Designing a nanobody against an acidic DUF6869 surface

How can a protein grip a surface crowded with carboxylates? Burying them costs hydration, which salt bridges or hydrogen bonds must repay. This site, on a DUF6869 domain-containing protein from Maritimibacter, mixed acidic side chains with exposed aromatic ones. None of these binders was made or assayed; all structures and outcomes were computed.

Target: MTAIDRHFIADALGVTDDSLPEGDLPLDRFGARYLDFLRATYETEAFDAHPDYWTDLLLEALIQRKPGLAFDAICAVLAACDDPEDLEIVAAGPLQELMDSHGTDLLTEIDGRANRAPRFRLALSMLWAEGGGPAMLKARIRAVAAEPEAVDNDDLPPAVGLT

Starting nanobody: QVQLQESGGGLVQAGGSLRLSCAASGRNFRYYPIGWFRQAPGTEREFVAAINWRTGYTYYADSVKGRFTISIDKAKNTVYLQMNSLKPEDTAVYYCAAFLGAYPYGDRTYWGQGTQVTVSS

Predicted starting complex, target first:
Amino acid sequence: MTAIDRHFIADALGVTDDSLPEGDLPLDRFGARYLDFLRATYETEAFDAHPDYWTDLLLEALIQRKPGLAFDAICAVLAACDDPEDLEIVAAGPLQELMDSHGTDLLTEIDGRANRAPRFRLALSMLWAEGGGPAMLKARIRAVAAEPEAVDNDDLPPAVGLT
Amino acid sequence: QVQLQESGGGLVQAGGSLRLSCAASGRNFRYYPIGWFRQAPGTEREFVAAINWRTGYTYYADSVKGRFTISIDKAKNTVYLQMNSLKPEDTAVYYCAAFLGAYPYGDRTYWGQGTQVTVSS
């Protein structure tokens, strides 16, 4: 199971390694915790007072410094989603940010995940069409994203292939 | 719930400038891109510019790149659109919008009431 290195976490959060639980943080555990944070806070102003705000800080650090691992972490968040609203929030937030900042560096990862993961294809269809990045990136994303009728479905496709 | 109020529209000569403001209220701005759309009579609304509140990343339609600048004052919860080198084809009602995901659909997009911009030749 892919995991976030404990030392990276300590550095990203500005704490010592000793203040963290032993071991690296598995992505499935991170993904579930981050989604709980999003659900609790996406409509609140006091999101930075939430006890799991550290998950938001950590994901931002991954996007900036380890975009390949950020891609996998966001896929773990997508795997934890229960309904289309969860997926929309993840797509509009961290997935959009990753595509805007690093999408052209992740074309192989995008293609591979879209090929095997219908939920990932649906998340791509929820990205903002005028989003950042070169026209070629946007065309590649559009080519592999779910069809518009899939966006109207009330149920999520299975999480298969995301992790 | 997000509420949006535009201001700053008006009449201006071609080549001139205007600055639109969108005062935003409500919660959860971190997760909604905020931007501007415009609609001329007999046309569909078209995208103009947007900014990601969380990252500051900016987006522009090709027709306005280099002439328009979007920015945020987070302390005032206000988004600005500085419009320079205005052309008659920029004439439209300009709408502030906060939206999730691809192109505004249904009740997931919040719209302002609109402000008229008229560029005379």

Numbering is sequential along each chain, not an antibody scheme. Mutated residues belong to the binder, and their contact partners to the target. Each trial modified the baseline, the best design so far.

Trial 1. Tyr59→Leu + Tyr103→Val ranked lower than the starting design. In CDR2, Tyr59 had hydrogen-bonded to Asp100 and rested against Trp128 and Gly131, whereas Tyr103 in CDR3 only grazed Trp128. The variant's pose was uncertain, but leucine could not supply that hydrogen bond.

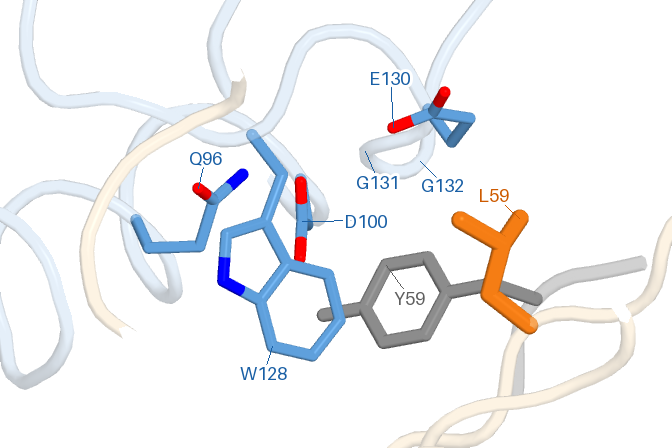
Tyr59→Leu near target Asp100 and Trp128, with the old side chain gray, the new one orange and target residues blue. Only one of the repeated predictions is pictured each time, with dashes for its possible hydrogen bonds; the description keeps to bonds found in a majority of the models.

Trial 2. Phe99→Leu + Gly101→Ala left predicted affinity about unchanged. In CDR3, leucine took over phenylalanine's packing against Trp128, suggesting that a ring was dispensable. Gly101 had only brushed the target, and alanine made no lasting contact.

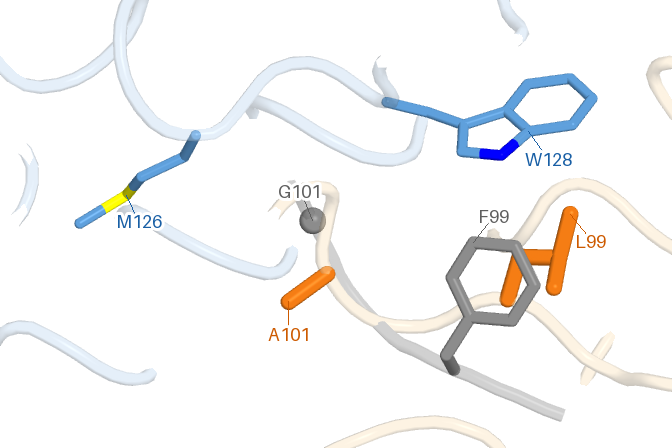
Phe99→Leu + Gly101→Ala beside target Met126 and Trp128.

Trial 3. With Tyr59→Phe + Arg108→Pro, predicted affinity decreased sharply. No reliable pose emerged. The pair removed both the hydroxyl that bonded to Asp100 and the CDR3 charge that paired with Glu88, and either loss could have mattered.

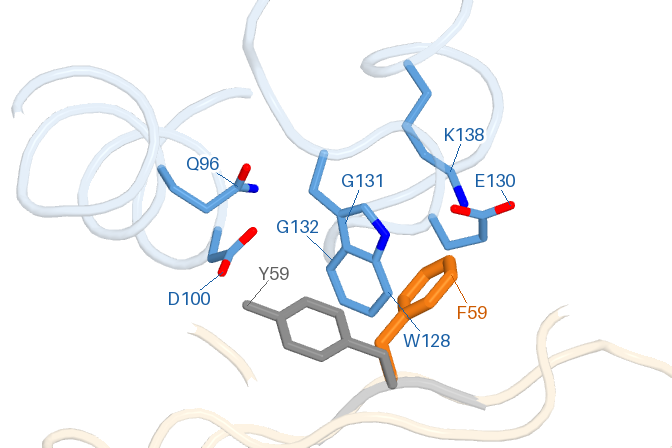
Tyr59→Phe, laid onto the earlier pose, near target Asp100 and Trp128.

Trial 4. Thr55→Pro + Tyr59→Arg ranked far lower. Thr55 had lain against Glu97, and Tyr59 against Asp100 and Trp128; their replacements could not be placed reliably. Arginine might seem suited to an acidic neighbour, but it may have fitted poorly, or proline may have distorted CDR2.

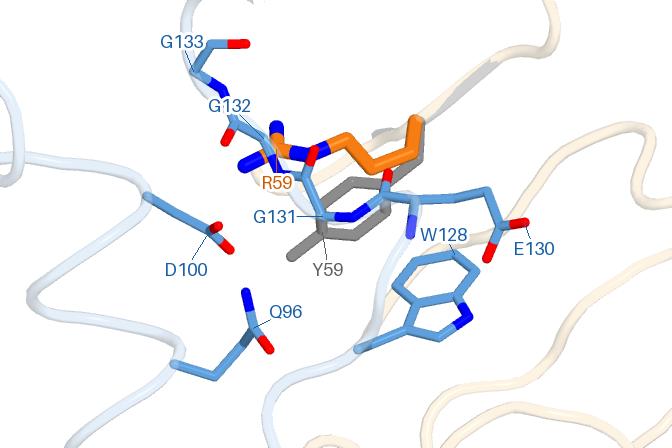
Tyr59→Arg, laid onto the earlier pose, near target Asp100 and Trp128.

Trial 5. Tyr57→Gln + Phe99→Met ranked level with the baseline. Glutamine in CDR2 kept little of tyrosine's contact with Asp100, while methionine still packed against Trp128. The binder's Arg27 gained a salt bridge to Glu85 as its Arg30 lost one to Asp56, possibly an even trade.

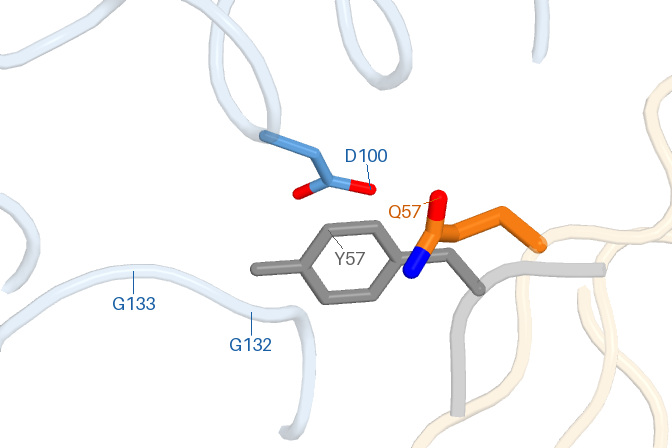
Tyr57→Gln beside target Asp100, Gly132 and Gly133.

Trial 6. Predicted affinity decreased with Tyr31→Ala + Tyr57→Asn. Tyr31 in CDR1 had covered Leu38 and Tyr42, and Tyr57 had leaned on Asp100. The new pose was uncertain, though alanine was probably too small to cover that hydrophobic patch.

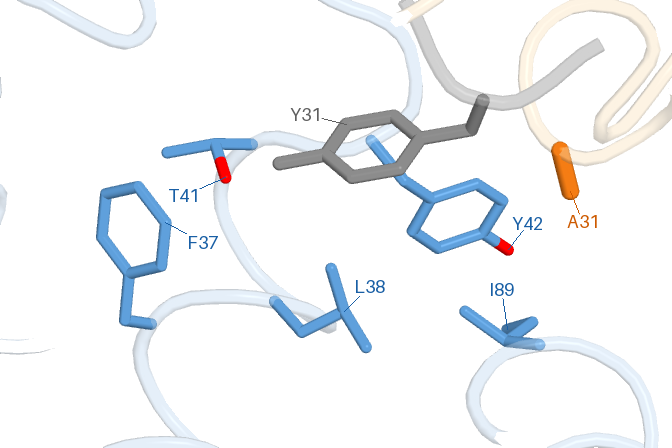
Tyr31→Ala near target Leu38, Tyr42 and Ile89.

Trial 7. Tyr31→His + Thr55→Ser ranked higher and became the baseline. Histidine exchanged packing on Leu38 and Tyr42 for a hydrogen bond to Asp56, while serine drew back from Glu97. CDR1 also gained hydrogen bonds to Thr44, Glu45 and Ile89, so better polar pairing may explain the improvement.

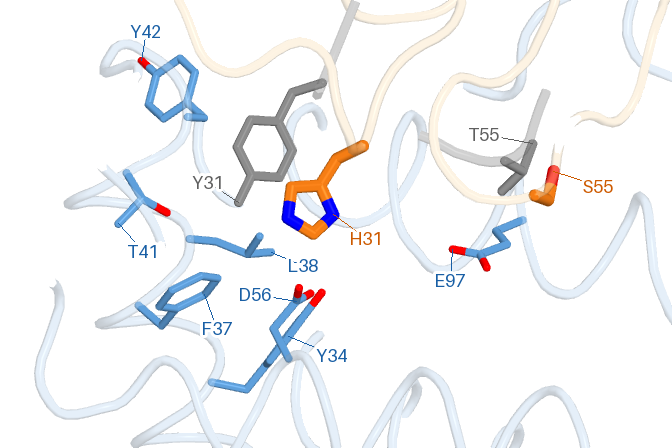
Tyr31→His + Thr55→Ser with target Leu38, Tyr42, Asp56 and Glu97.

Trial 8. Leu100→Gln + Arg108→Asn decreased predicted affinity. In the new baseline, these CDR3 residues had packed against Tyr42 and formed a salt bridge with Glu85, respectively. Glutamine now only skimmed Tyr42, and asparagine Glu88. Neutral amides apparently replaced the hydrophobic contact and the charge poorly.

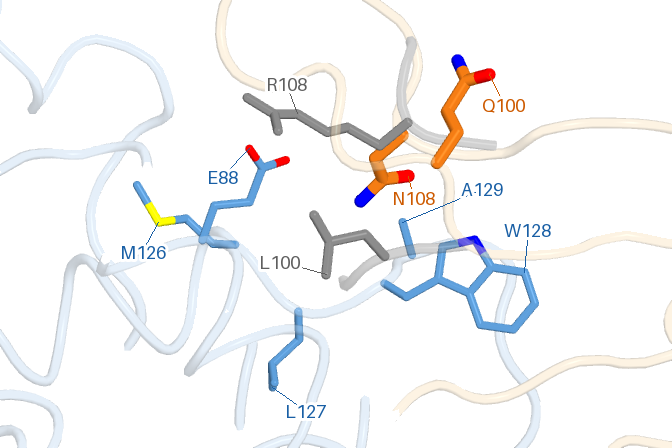
Leu100→Gln + Arg108→Asn, with the old binder laid onto the new pose, near target Glu88 and Trp128.

Trial 9. Arg54→Val + Tyr59→Leu ranked much lower. Arg54 in CDR2 had formed salt bridges with Asp56 and Glu97, and Tyr59 had bonded to Asp100. No dependable pose remained, plausibly because hydrocarbon side chains left those carboxylates without partners.

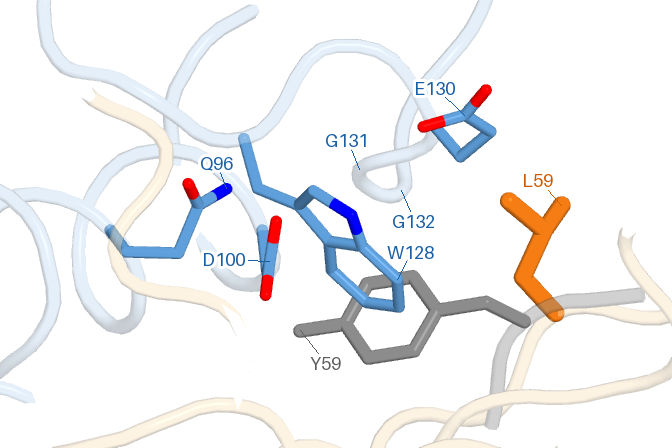
Tyr59→Leu near target Asp100, Trp128 and Gly131.

Trial 10. With Pro33→Lys + Tyr57→Ser, predicted affinity increased greatly, and the pair was carried forward. Lysine in CDR1 kept proline's contact with Trp128 and also reached Gln96, while serine added a hydrogen bond to Asp100, which tyrosine had only packed against. The binder's Arg27 paired with Glu43, although its His31 lost the Asp56 bond. Added positive charge and the new bond could both have helped.

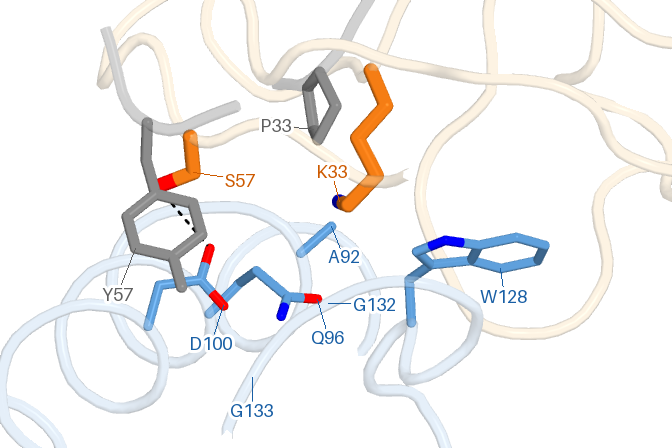
Pro33→Lys + Tyr57→Ser with target Gln96, Asp100 and Trp128.

Trial 11. Asn52→His + Tyr59→Ser ranked higher, giving a new baseline. Where asparagine had hardly engaged, histidine in CDR2 bonded to the Ala92 backbone and packed against Gln96. The pose shifted, and serine gave up Asp100 for a hydrogen bond to the Glu130 backbone while still touching Trp128 and Gly131. Position 59 thus did not need a ring in this setting.

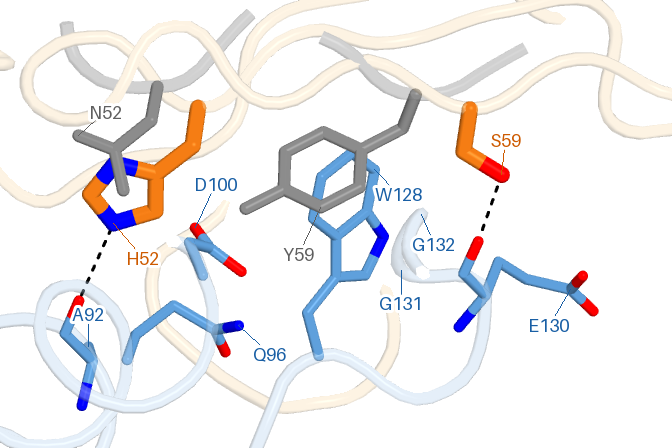
Asn52→His + Tyr59→Ser with target Ala92, Gln96, Trp128 and Glu130.

Trial 12. Asn28→Leu + Ser59→Tyr ranked lower. Asn28 in CDR1 had nestled against Glu43, Thr44 and Glu45, bonding backbone to backbone with Glu43; leucine held no lasting contact. Tyrosine regained its Asp100 bond, but the pose moved and the binder's Arg27 and His31 lost contacts. Leucine may have suited that polar loop poorly.

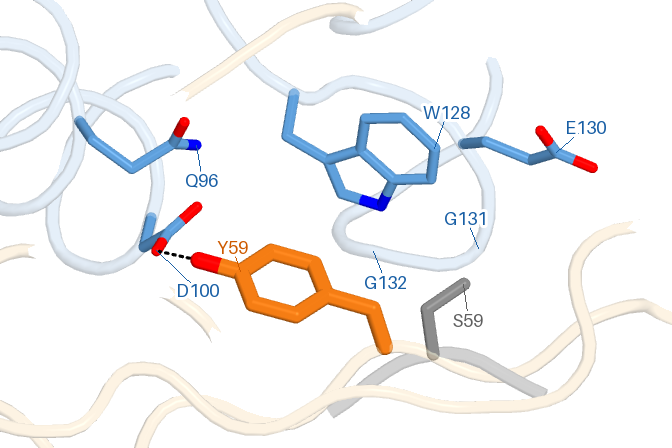
Ser59→Tyr near target Asp100, Trp128 and Gly131.

Trial 13. Predicted affinity decreased steeply with Arg54→Ser + Phe99→Val. Arginine had bridged Asp56, Glu60 and Glu97, whereas serine scarcely reached Glu97. Valine lost phenylalanine's hold on Trp128, and the pose shifted. Both replacements were probably too short, and serine also lacked the charge.

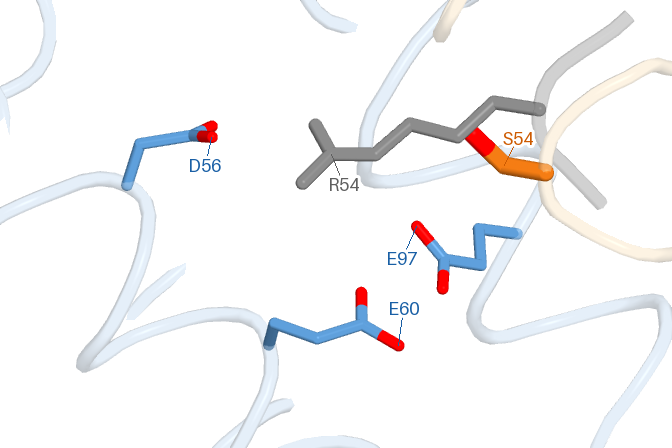
Arg54→Ser facing target Asp56, Glu60 and Glu97.

Trial 14. Asn28→Leu + Leu100→Arg ranked far lower. Asn28 had held the loop around Glu43, and Leu100 now lay against Glu88 and Ala92 in the baseline. The variant had no trustworthy pose, leaving the cause unclear, but extra positive charge did not rescue it.

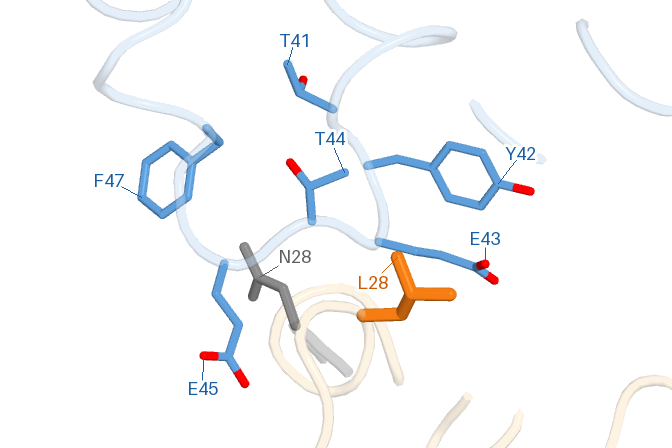
Asn28→Leu, laid onto the earlier pose, beside target Glu43, Thr44 and Glu45.

Trial 15. Asn28→Gly + Arg30→Asn brought a large decrease in predicted affinity. Glycine preserved the backbone bond to Glu43 but lost the surrounding packing. Arg30 in CDR1 had rested on the target's Phe47, which asparagine only grazed. The backbone bond alone was apparently not enough.

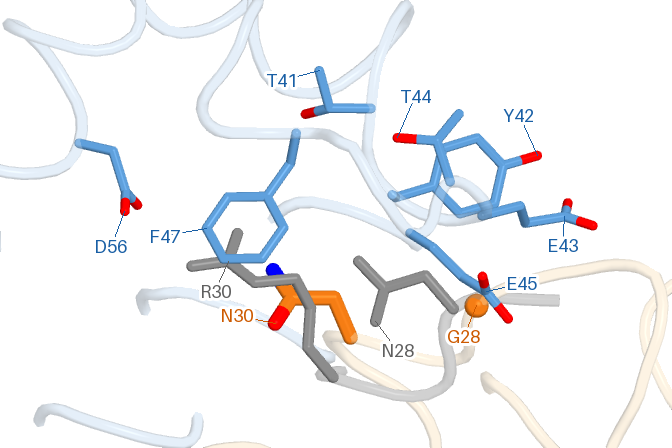
Asn28→Gly + Arg30→Asn near target Tyr42, Glu43 and Phe47.

Trial 16. Arg27→Gln + Arg54→Pro ranked much lower. Glutamine in CDR1 still touched Glu43, and proline Glu97, but the salt bridges of both arginines were gone. Contact without complementary charge seemed a poor substitute, though proline may also have strained CDR2.

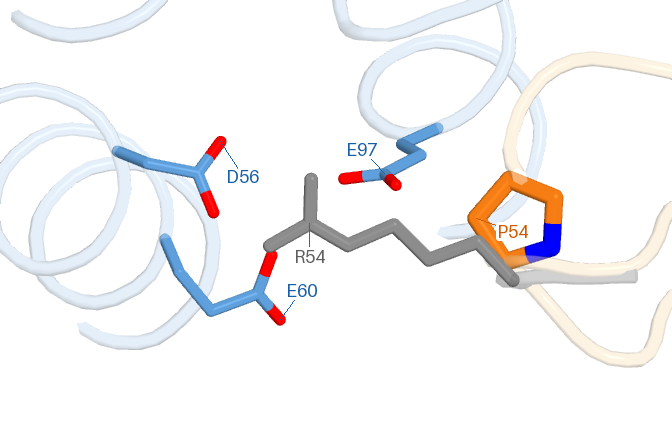
Arg54→Pro facing target Asp56, Glu60 and Glu97.

The best design came from trial 11 and carried Tyr31→His + Pro33→Lys + Asn52→His + Thr55→Ser + Tyr57→Ser + Tyr59→Ser. It ranked far higher than the start, with a confidently predicted interface.

Final nanobody: QVQLQESGGGLVQAGGSLRLSCAASGRNFRHYKIGWFRQAPGTEREFVAAIHWRSGSTSYADSVKGRFTISIDKAKNTVYLQMNSLKPEDTAVYYCAAFLGAYPYGDRTYWGQGTQVTVSS

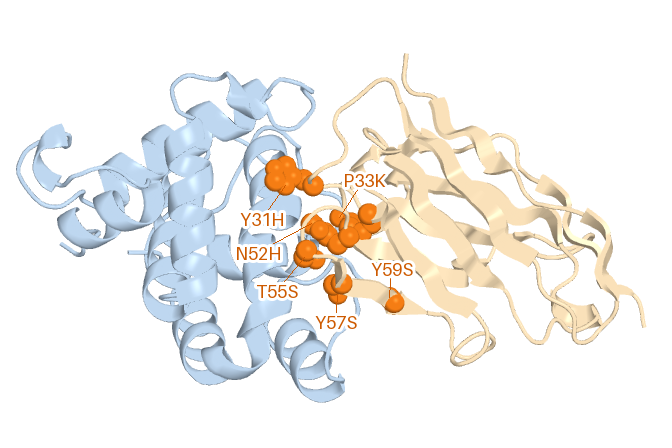
The final complex, with the target pale blue, the binder pale orange and side chains that differ from the start as orange spheres.

Because mutations came in pairs, individual preferences remain inferences. The predictions favor arginines placed against the target's acids: binder position 54 at Asp56, Glu60 and Glu97, position 27 at Glu43, and position 108 at Glu85. They favor a long hydrophobic side chain at 99 (Phe, Leu or Met) and lysine at 33 against Trp128, with Leu100 retained nearby in CDR3. Binder Asn28, Arg30 and His31 suited the target's stretch from Leu38 to Phe47. In CDR2, they favor histidine at 52, serines at 55 and 57 beside Asp100, and a hydroxyl at 59, where serine or tyrosine could hydrogen-bond. They disfavor neutralizing the interface arginines, replacing Asn28 with leucine or glycine, shortening position 99 to valine, and putting leucine, phenylalanine or arginine at 59.